Tuning an antibody Fv against a bacterial antibiotic biosynthesis monooxygenase

A proline at the end of a loop, just ahead of a strand, was the landmark of this site on the target, a bacterial antibiotic biosynthesis monooxygenase. Around it lay the small residues of that loop and a largely nonpolar helix face. All structures here were predicted, and every binding verdict was computed from them rather than measured.

Target sequence: MSKTAVIAKIVAAPGRRDEAVSVLEKLFSAVSEEPGTEQYILHTDTRDEDTIWMYELYTDDEALAVHSSSETMAIVFGEIGPLLGAAPELIVLEAKRAKATDV

Starting Fv: VH: QVQLVESGPGRVKPSQTLSLTCTVSGDSISIYGDYLNWIRQPAGKELEWIGRILLGMGPFYNPSLKSRVTISVDRSKNEFSLTLNSVTAADTAVYFCGRHSQSSKEDYWGQGTLVTVSS VL: AIQMTQSPSTLSASVGDRVTITCRASQDINNYLAWYQQKPGKAPKLLIYDASTLYSGVPTRFSGSGSGTEFTLTISSLQPDDFASYYCQQYGVYVTFGRGTKVEIK

Co-folded model of the target and the binder:
């Protein structure tokens, strides 16, 4: 079965991207204890100073649902909401092939 | 077609926890950019958004309620739920669940369920 | 939090009238605004999203306009089915509804 990948676009309010990054970094301790969350990469956009990109790889759709429903996610998104300038956007993907990781 | 139906107790005593479930039929709960919402409306009053969750991201809650609110998803049952702690009479309302697709802009609401908070 | 100021709160009109309802946002919300219709005892129904895009199946007498902080819902020729309450909704990060406009028969 193919793994589930996510690309998330997170747009900070003007001047608030570094703060938003700091809040999102709190997810990484919880994510490290989620075996179904296989990759979790925080990126800052190189051209749009307000935009953050997440790349995420999950064992399956249920692993994605577990991650989304965690207490840590609720706490972090309660803190990040005031720092955002737009509703987050998600692109959910079926991983078909990868170098250096099993998909 | 796609239907959303709220279920739960119609009456909750003050200081207790209100729990509601939204059952989705006619389609699976989408992992493809759907917001799953809870909204309420006290009798004769305006709509109040409680919160929403986007799978792969996380919940956003109304700041006035966030200390008492949890939204969760059970994809195996095709359901999502609302928990509201420490209720008072001010929490008496009709509660709606909703599903809004980011990509297709489809917008679905349940018919609503009345929850009364009283002794 | 973003506040939505909706006016008027109540509007009396006759069938065939042109009806205009306005919403003002406390800050720039781009075009992230929807309009909903609600009848008593029923869930709201989406009419307009992204400020001006007509939702599938909604009659063309409904139209939306505006961007930034000022938005308008127009019903070009009121029909009997249009007597209802109308709400604007901003949907940036958090969701906020206007207080509603009740459109009543004159």

Numbering runs sequentially along each chain and follows no antibody scheme. In the starting model, that proline, target Pro88, was surrounded by heavy Leu54, Met57 and Phe60, while heavy Tyr35 and Gln102 hydrogen-bonded to its backbone. Each variant was built on the current lead and compared with it, beginning with this design.

1. Heavy Gln102Tyr, in CDR-H3, seemed binding-neutral in the prediction. The glutamine's hydrogen bond to the backbone of target Pro88 disappeared, and the tyrosine only grazed target Ala87. That bond was apparently dispensable, perhaps because heavy Tyr35 addressed the same stretch of backbone. The starting design remained the current lead.

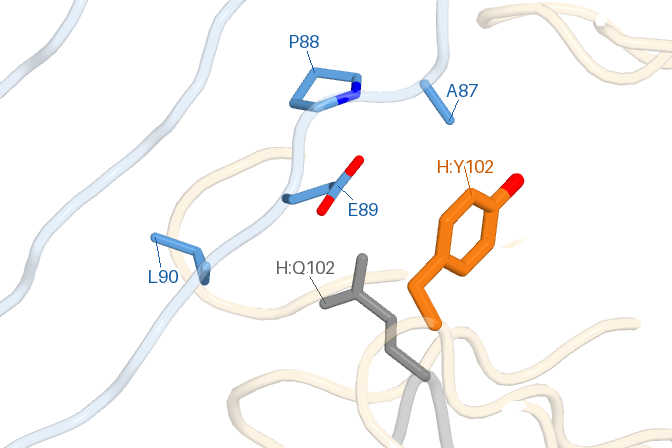
Heavy Gln102Tyr near target Ala87, Pro88, Glu89 and Leu90, with the old side chain in gray, the new one in orange and target residues in blue. Throughout, dashed lines are the polar contacts of just the one model drawn; the description keeps to bonds found in a majority of the models.

2. With heavy Phe60Arg and heavy Tyr61Arg, both in CDR-H2, predicted engagement with the target faded sharply. Heavy Phe60 had rested against target Phe77 and Pro88, whereas heavy Tyr61 had no consistent partner. The variant could not be placed reliably on the target. Putting a charge into a nonpolar patch was a plausible cause, although the two substitutions were not separated. Both were dropped.

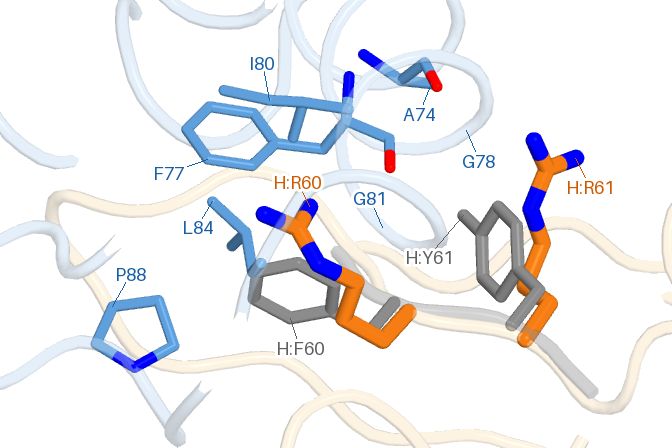
Heavy Phe60Arg and Tyr61Arg, superimposed on the earlier design's pose, near target Phe77, Gly81, Leu84 and Pro88.

3. In the heavy Ile31Tyr variant, the binder's modelled hold on the target was stronger. This CDR-H1 isoleucine had leaned on target Asp61, while the tyrosine found no stable contact. Removing a greasy group from beside a carboxylate may have helped, but no new interaction explained the gain. This variant became the current lead.

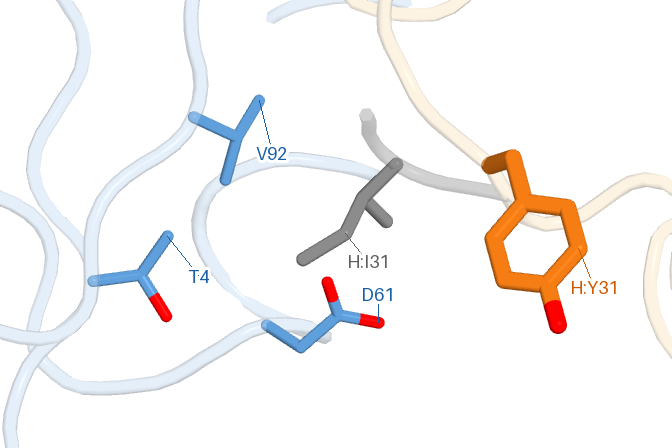
Heavy Ile31Tyr with target Thr4, Asp61 and Val92.

4. Heavy Phe60Tyr seemed to hurt predicted binding. The ring's close fit against target Phe77 and Pro88 loosened to a light touch, and heavy Lys66 lost a hydrogen bond to the backbone of target Gly78. A hydroxyl is costly to bury without a partner, so these nonpolar surroundings probably suited the plain ring better. Phenylalanine stayed.

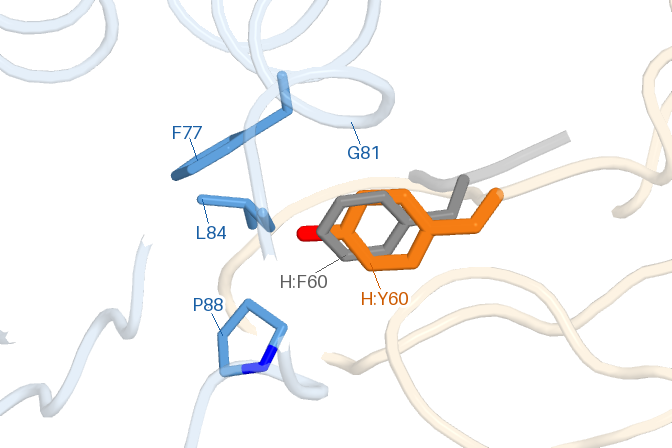
Heavy Phe60Tyr beside target Phe77, Gly81, Leu84 and Pro88.

5. The heavy Gly33Ile variant's computed engagement fell steeply. The CDR-H1 glycine had only brushed target Leu90. Isoleucine settled against target Val92, but the bond from heavy Lys66 to the target Gly78 backbone was lost. Glycine permits backbone shapes that a branched residue resists, so the added contact may have come at the price of a distorted loop. The substitution was discarded.

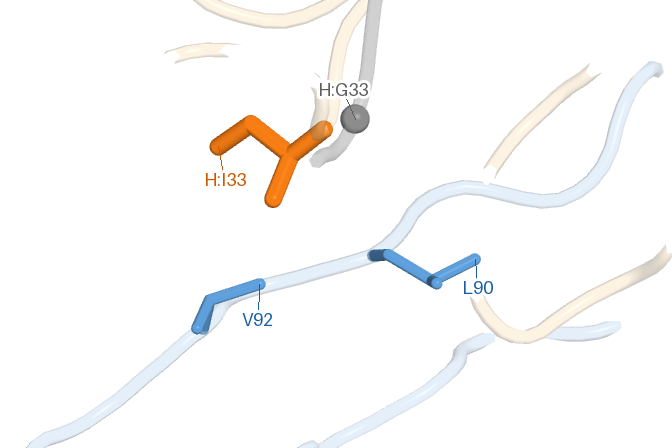
Heavy Gly33Ile with target Leu90 and Val92.

6. In the light Val93Asp variant, the predicted hold was far weaker. This CDR-L3 valine had nestled among target Gly81, Leu84 and Ala86, where the helix gives way to the loop. With aspartate, no dependable binding arrangement emerged. Those residues offer no positive charge, so a carboxylate probably had little to repay it for shedding water. Valine was kept.

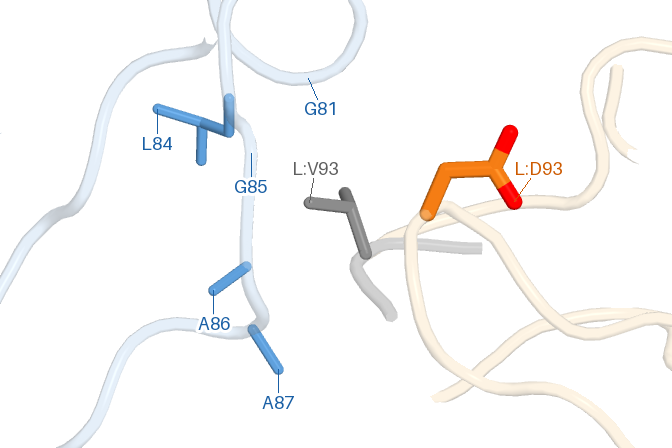
Light Val93Asp, overlaid on the earlier design's pose, near target Gly81, Leu84, Gly85, Ala86 and Ala87.

7. Heavy Leu54Tyr, in CDR-H2, seemed to hurt modelled binding badly. Leucine had sat against target Pro88, whereas tyrosine lay against target Leu90. Elsewhere, heavy Tyr31 reached target Ala65, and heavy Gln102 gained a hydrogen bond to the backbone of target Leu90. These additions did not compensate, which suggested that a snug fit at the proline mattered more. The current lead stood.

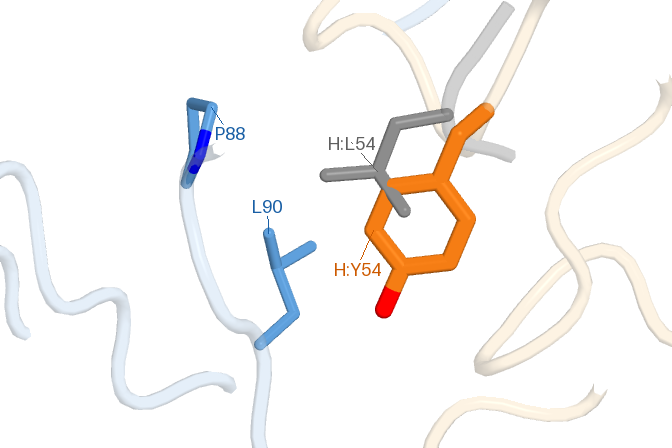
Heavy Leu54Tyr beside target Pro88 and Leu90.

8. The heavy Pro59Phe variant's engagement was predicted to remain about steady. The CDR-H2 proline had skimmed target Ala74 and Phe77, and phenylalanine made only glancing contact with the latter. The larger ring apparently found no pocket to fill on this helix, and it was not carried forward.

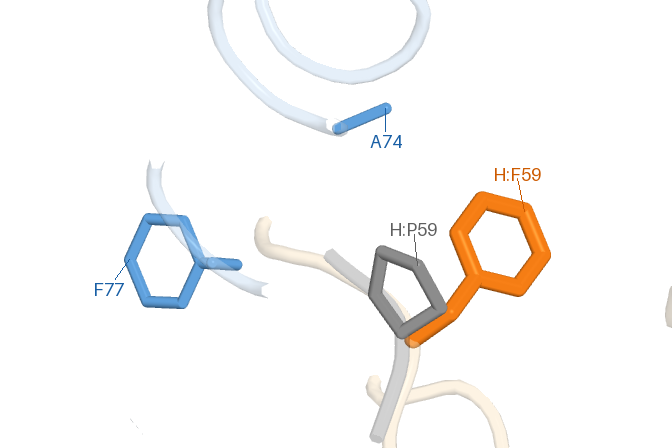
Heavy Pro59Phe with target Ala74 and Phe77.

9. With heavy Tyr31Gly and heavy Leu55Val together, the computed hold was stronger. Heavy position 31 had no persistent target contact before or after, and at heavy position 55, in CDR-H2, valine grazed target Leu90 just as leucine had. The contacts therefore left the gain unexplained. Smaller residues might have let the loops settle more comfortably, but neither substitution could be credited alone. Both entered the current lead.

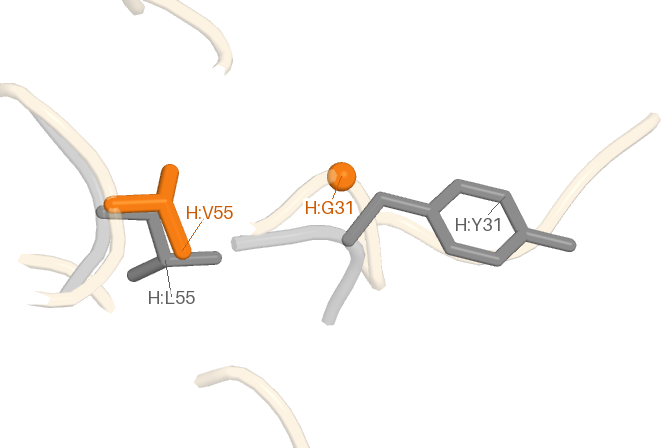
Heavy Leu55Val and Tyr31Gly, with no target residue near enough to be drawn.

10. Light Gly92Gln, in CDR-L3, seemed to help predicted binding. Glycine had scarcely reached target Ala87. Glutamine lay against target Gly85 and hydrogen-bonded to its backbone, while its own main chain bonded to that of target Ala87. Small residues leave a loop's peptide groups accessible, which probably made this stretch a good match for a neutral amide. This variant became the current lead.

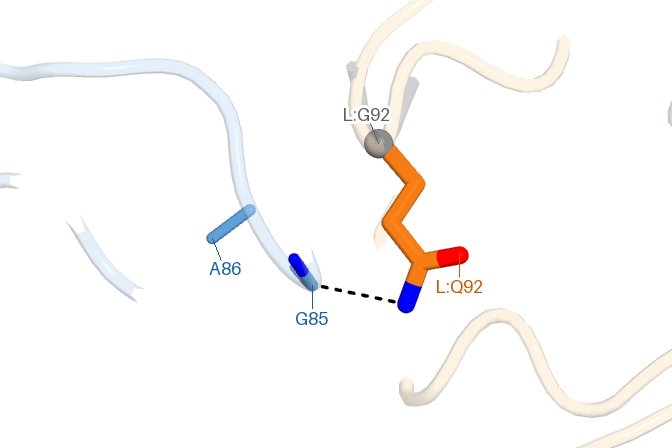
Light Gly92Gln next to target Gly85 and Ala86.

11. With heavy Tyr32Arg and heavy Phe60Tyr, modelled engagement faded. Heavy Tyr32, in CDR-H1, had covered target Leu64 and Val92, but arginine held no lasting contact. Heavy Tyr60 kept the phenylalanine's partners, target Phe77, Gly81, Leu84 and Pro88, and heavy Met57 picked up target Met73. Since Phe60Tyr alone had been unfavorable in an earlier background, the loss could not be pinned on the arginine. Neither was kept.

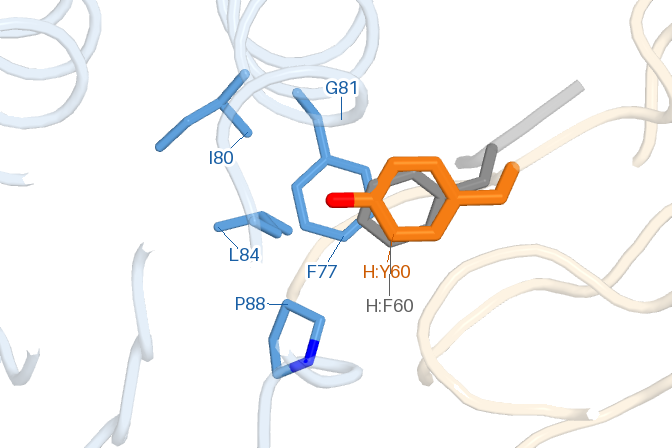
Heavy Phe60Tyr among target Phe77, Ile80, Gly81, Leu84 and Pro88.

12. In the heavy Phe60Leu variant, the expected hold was weaker. Phenylalanine had spanned target Phe77, Gly81, Leu84 and Pro88, while leucine retained only Phe77. Being hydrophobic was apparently not enough, and the broad, flat ring was probably needed to bridge the helix and the loop. The current lead was unchanged.

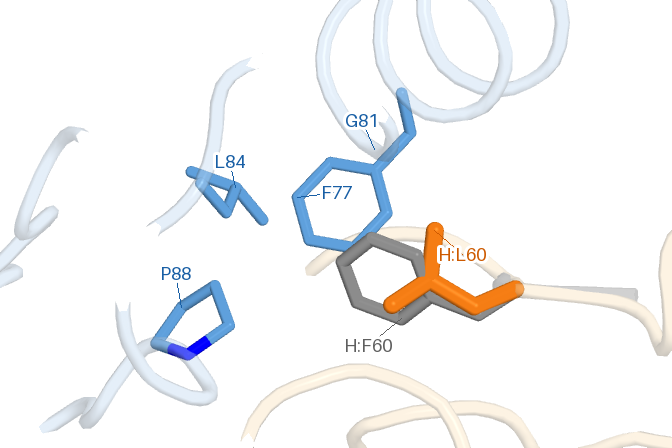
Heavy Phe60Leu with target Phe77, Gly81, Leu84 and Pro88.

13. Heavy Gly56Arg, in CDR-H2, seemed to hurt binding in the model. Glycine had lightly touched target Leu64, Ser68 and Leu90. Arginine formed a salt bridge with target Asp61 and pressed against both leucines, but heavy Tyr32 lost its contact with target Leu64. Surface salt bridges often contribute little, and this one may not have offset the crowding or the loss of glycine's backbone freedom. Glycine stayed.

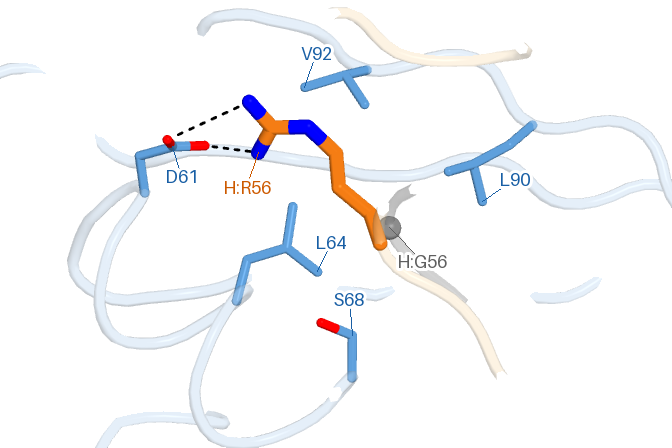
Heavy Gly56Arg near target Asp61, Leu64, Ser68, Leu90 and Val92.

14. The heavy Tyr32His variant's predicted engagement remained roughly steady. Histidine gave up the tyrosine's contacts with target Leu64 and Val92 and merely brushed target Leu90, while heavy Arg75, in the framework, gained packing against target Asp61. Either that gain compensated or the tyrosine contributed less than its contacts implied. The current lead kept tyrosine.

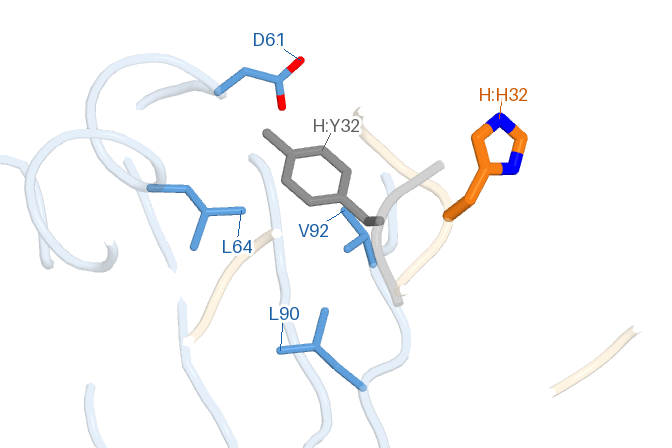
Heavy Tyr32His with target Asp61, Leu64, Leu90 and Val92.

15. In the light Val93Phe variant, the modelled hold was weaker. Phenylalanine still met target Gly81 and Leu84 but exchanged target Ala86 for Pro88. Meanwhile, heavy Phe60 lost target Leu84, and heavy Met57 lost target Ala8. The larger ring probably intruded on space the heavy chain already used well. Valine was retained.

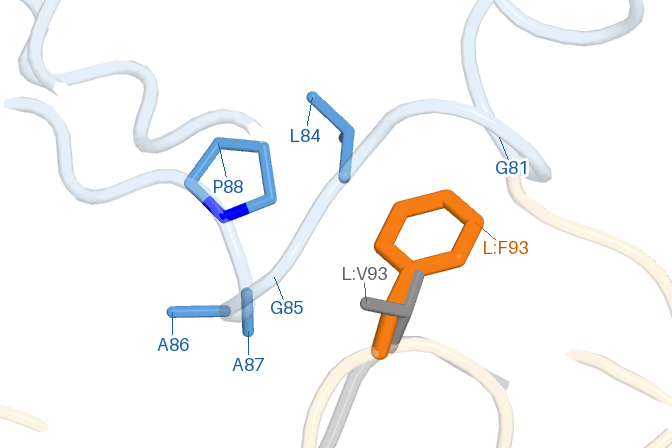
Light Val93Phe beside target Gly81 and the stretch from Leu84 to Pro88.

16. Heavy Tyr35Arg, in CDR-H1, seemed to hurt computed binding. Tyrosine had rested on target Ala87 and hydrogen-bonded to the backbone of target Pro88. Arginine only skimmed both, although heavy Gln102 gained a bond to the target Leu90 backbone. A rigid ring probably positioned its hydrogen-bonding group better than a flexible, charged chain could. The substitution was dropped.

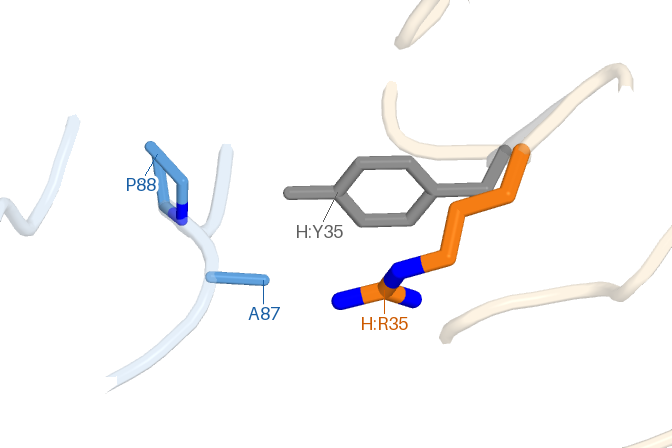
Heavy Tyr35Arg next to target Ala87 and Pro88.

The best design overall was variant 10, which was predicted to bind far better than the start. It carried heavy Ile31Gly (by way of tyrosine), heavy Leu55Val and light Gly92Gln.

Final Fv: VH: QVQLVESGPGRVKPSQTLSLTCTVSGDSISGYGDYLNWIRQPAGKELEWIGRILVGMGPFYNPSLKSRVTISVDRSKNEFSLTLNSVTAADTAVYFCGRHSQSSKEDYWGQGTLVTVSS VL: AIQMTQSPSTLSASVGDRVTITCRASQDINNYLAWYQQKPGKAPKLLIYDASTLYSGVPTRFSGSGSGTEFTLTISSLQPDDFASYYCQQYQVYVTFGRGTKVEIK

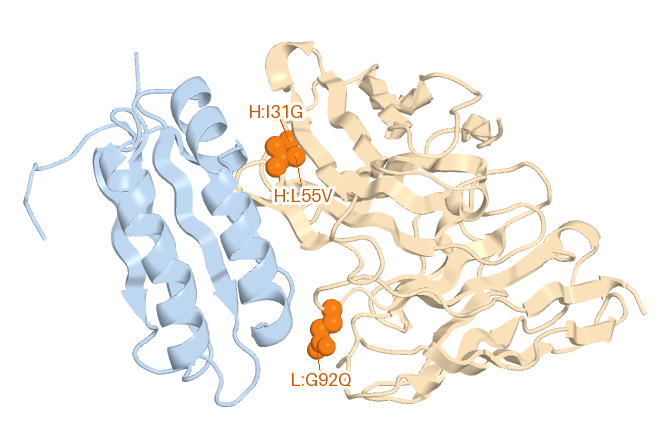
The whole final complex, with the target in pale blue, the binder in pale orange and side chains that differ from the start as orange spheres.

For this target, the predictions favored a closely fitted nonpolar core around target Pro88 and Phe77. That meant phenylalanine at heavy 60, leucine at heavy 54 and a compact hydrophobe such as valine at light 93. Heavy Met57 extended the core to target Ala8, Ile10 and Leu90, though it was never varied. Along the target loop, they favored neutral hydrogen-bond partners for the backbone: tyrosine at heavy 35 and glutamine at light 92. Glycine at heavy 31 and valine at heavy 55 were favored as a pair, while heavy 32, 59 and 102 each tolerated a replacement.

The predictions disfavored charge or a hydroxyl in the core, a smaller side chain at heavy 60, aromatic bulk at heavy 54 or light 93, and arginine at heavy 35. They also favored keeping glycine at heavy 33 and 56, where larger residues made new contacts yet lowered expected binding.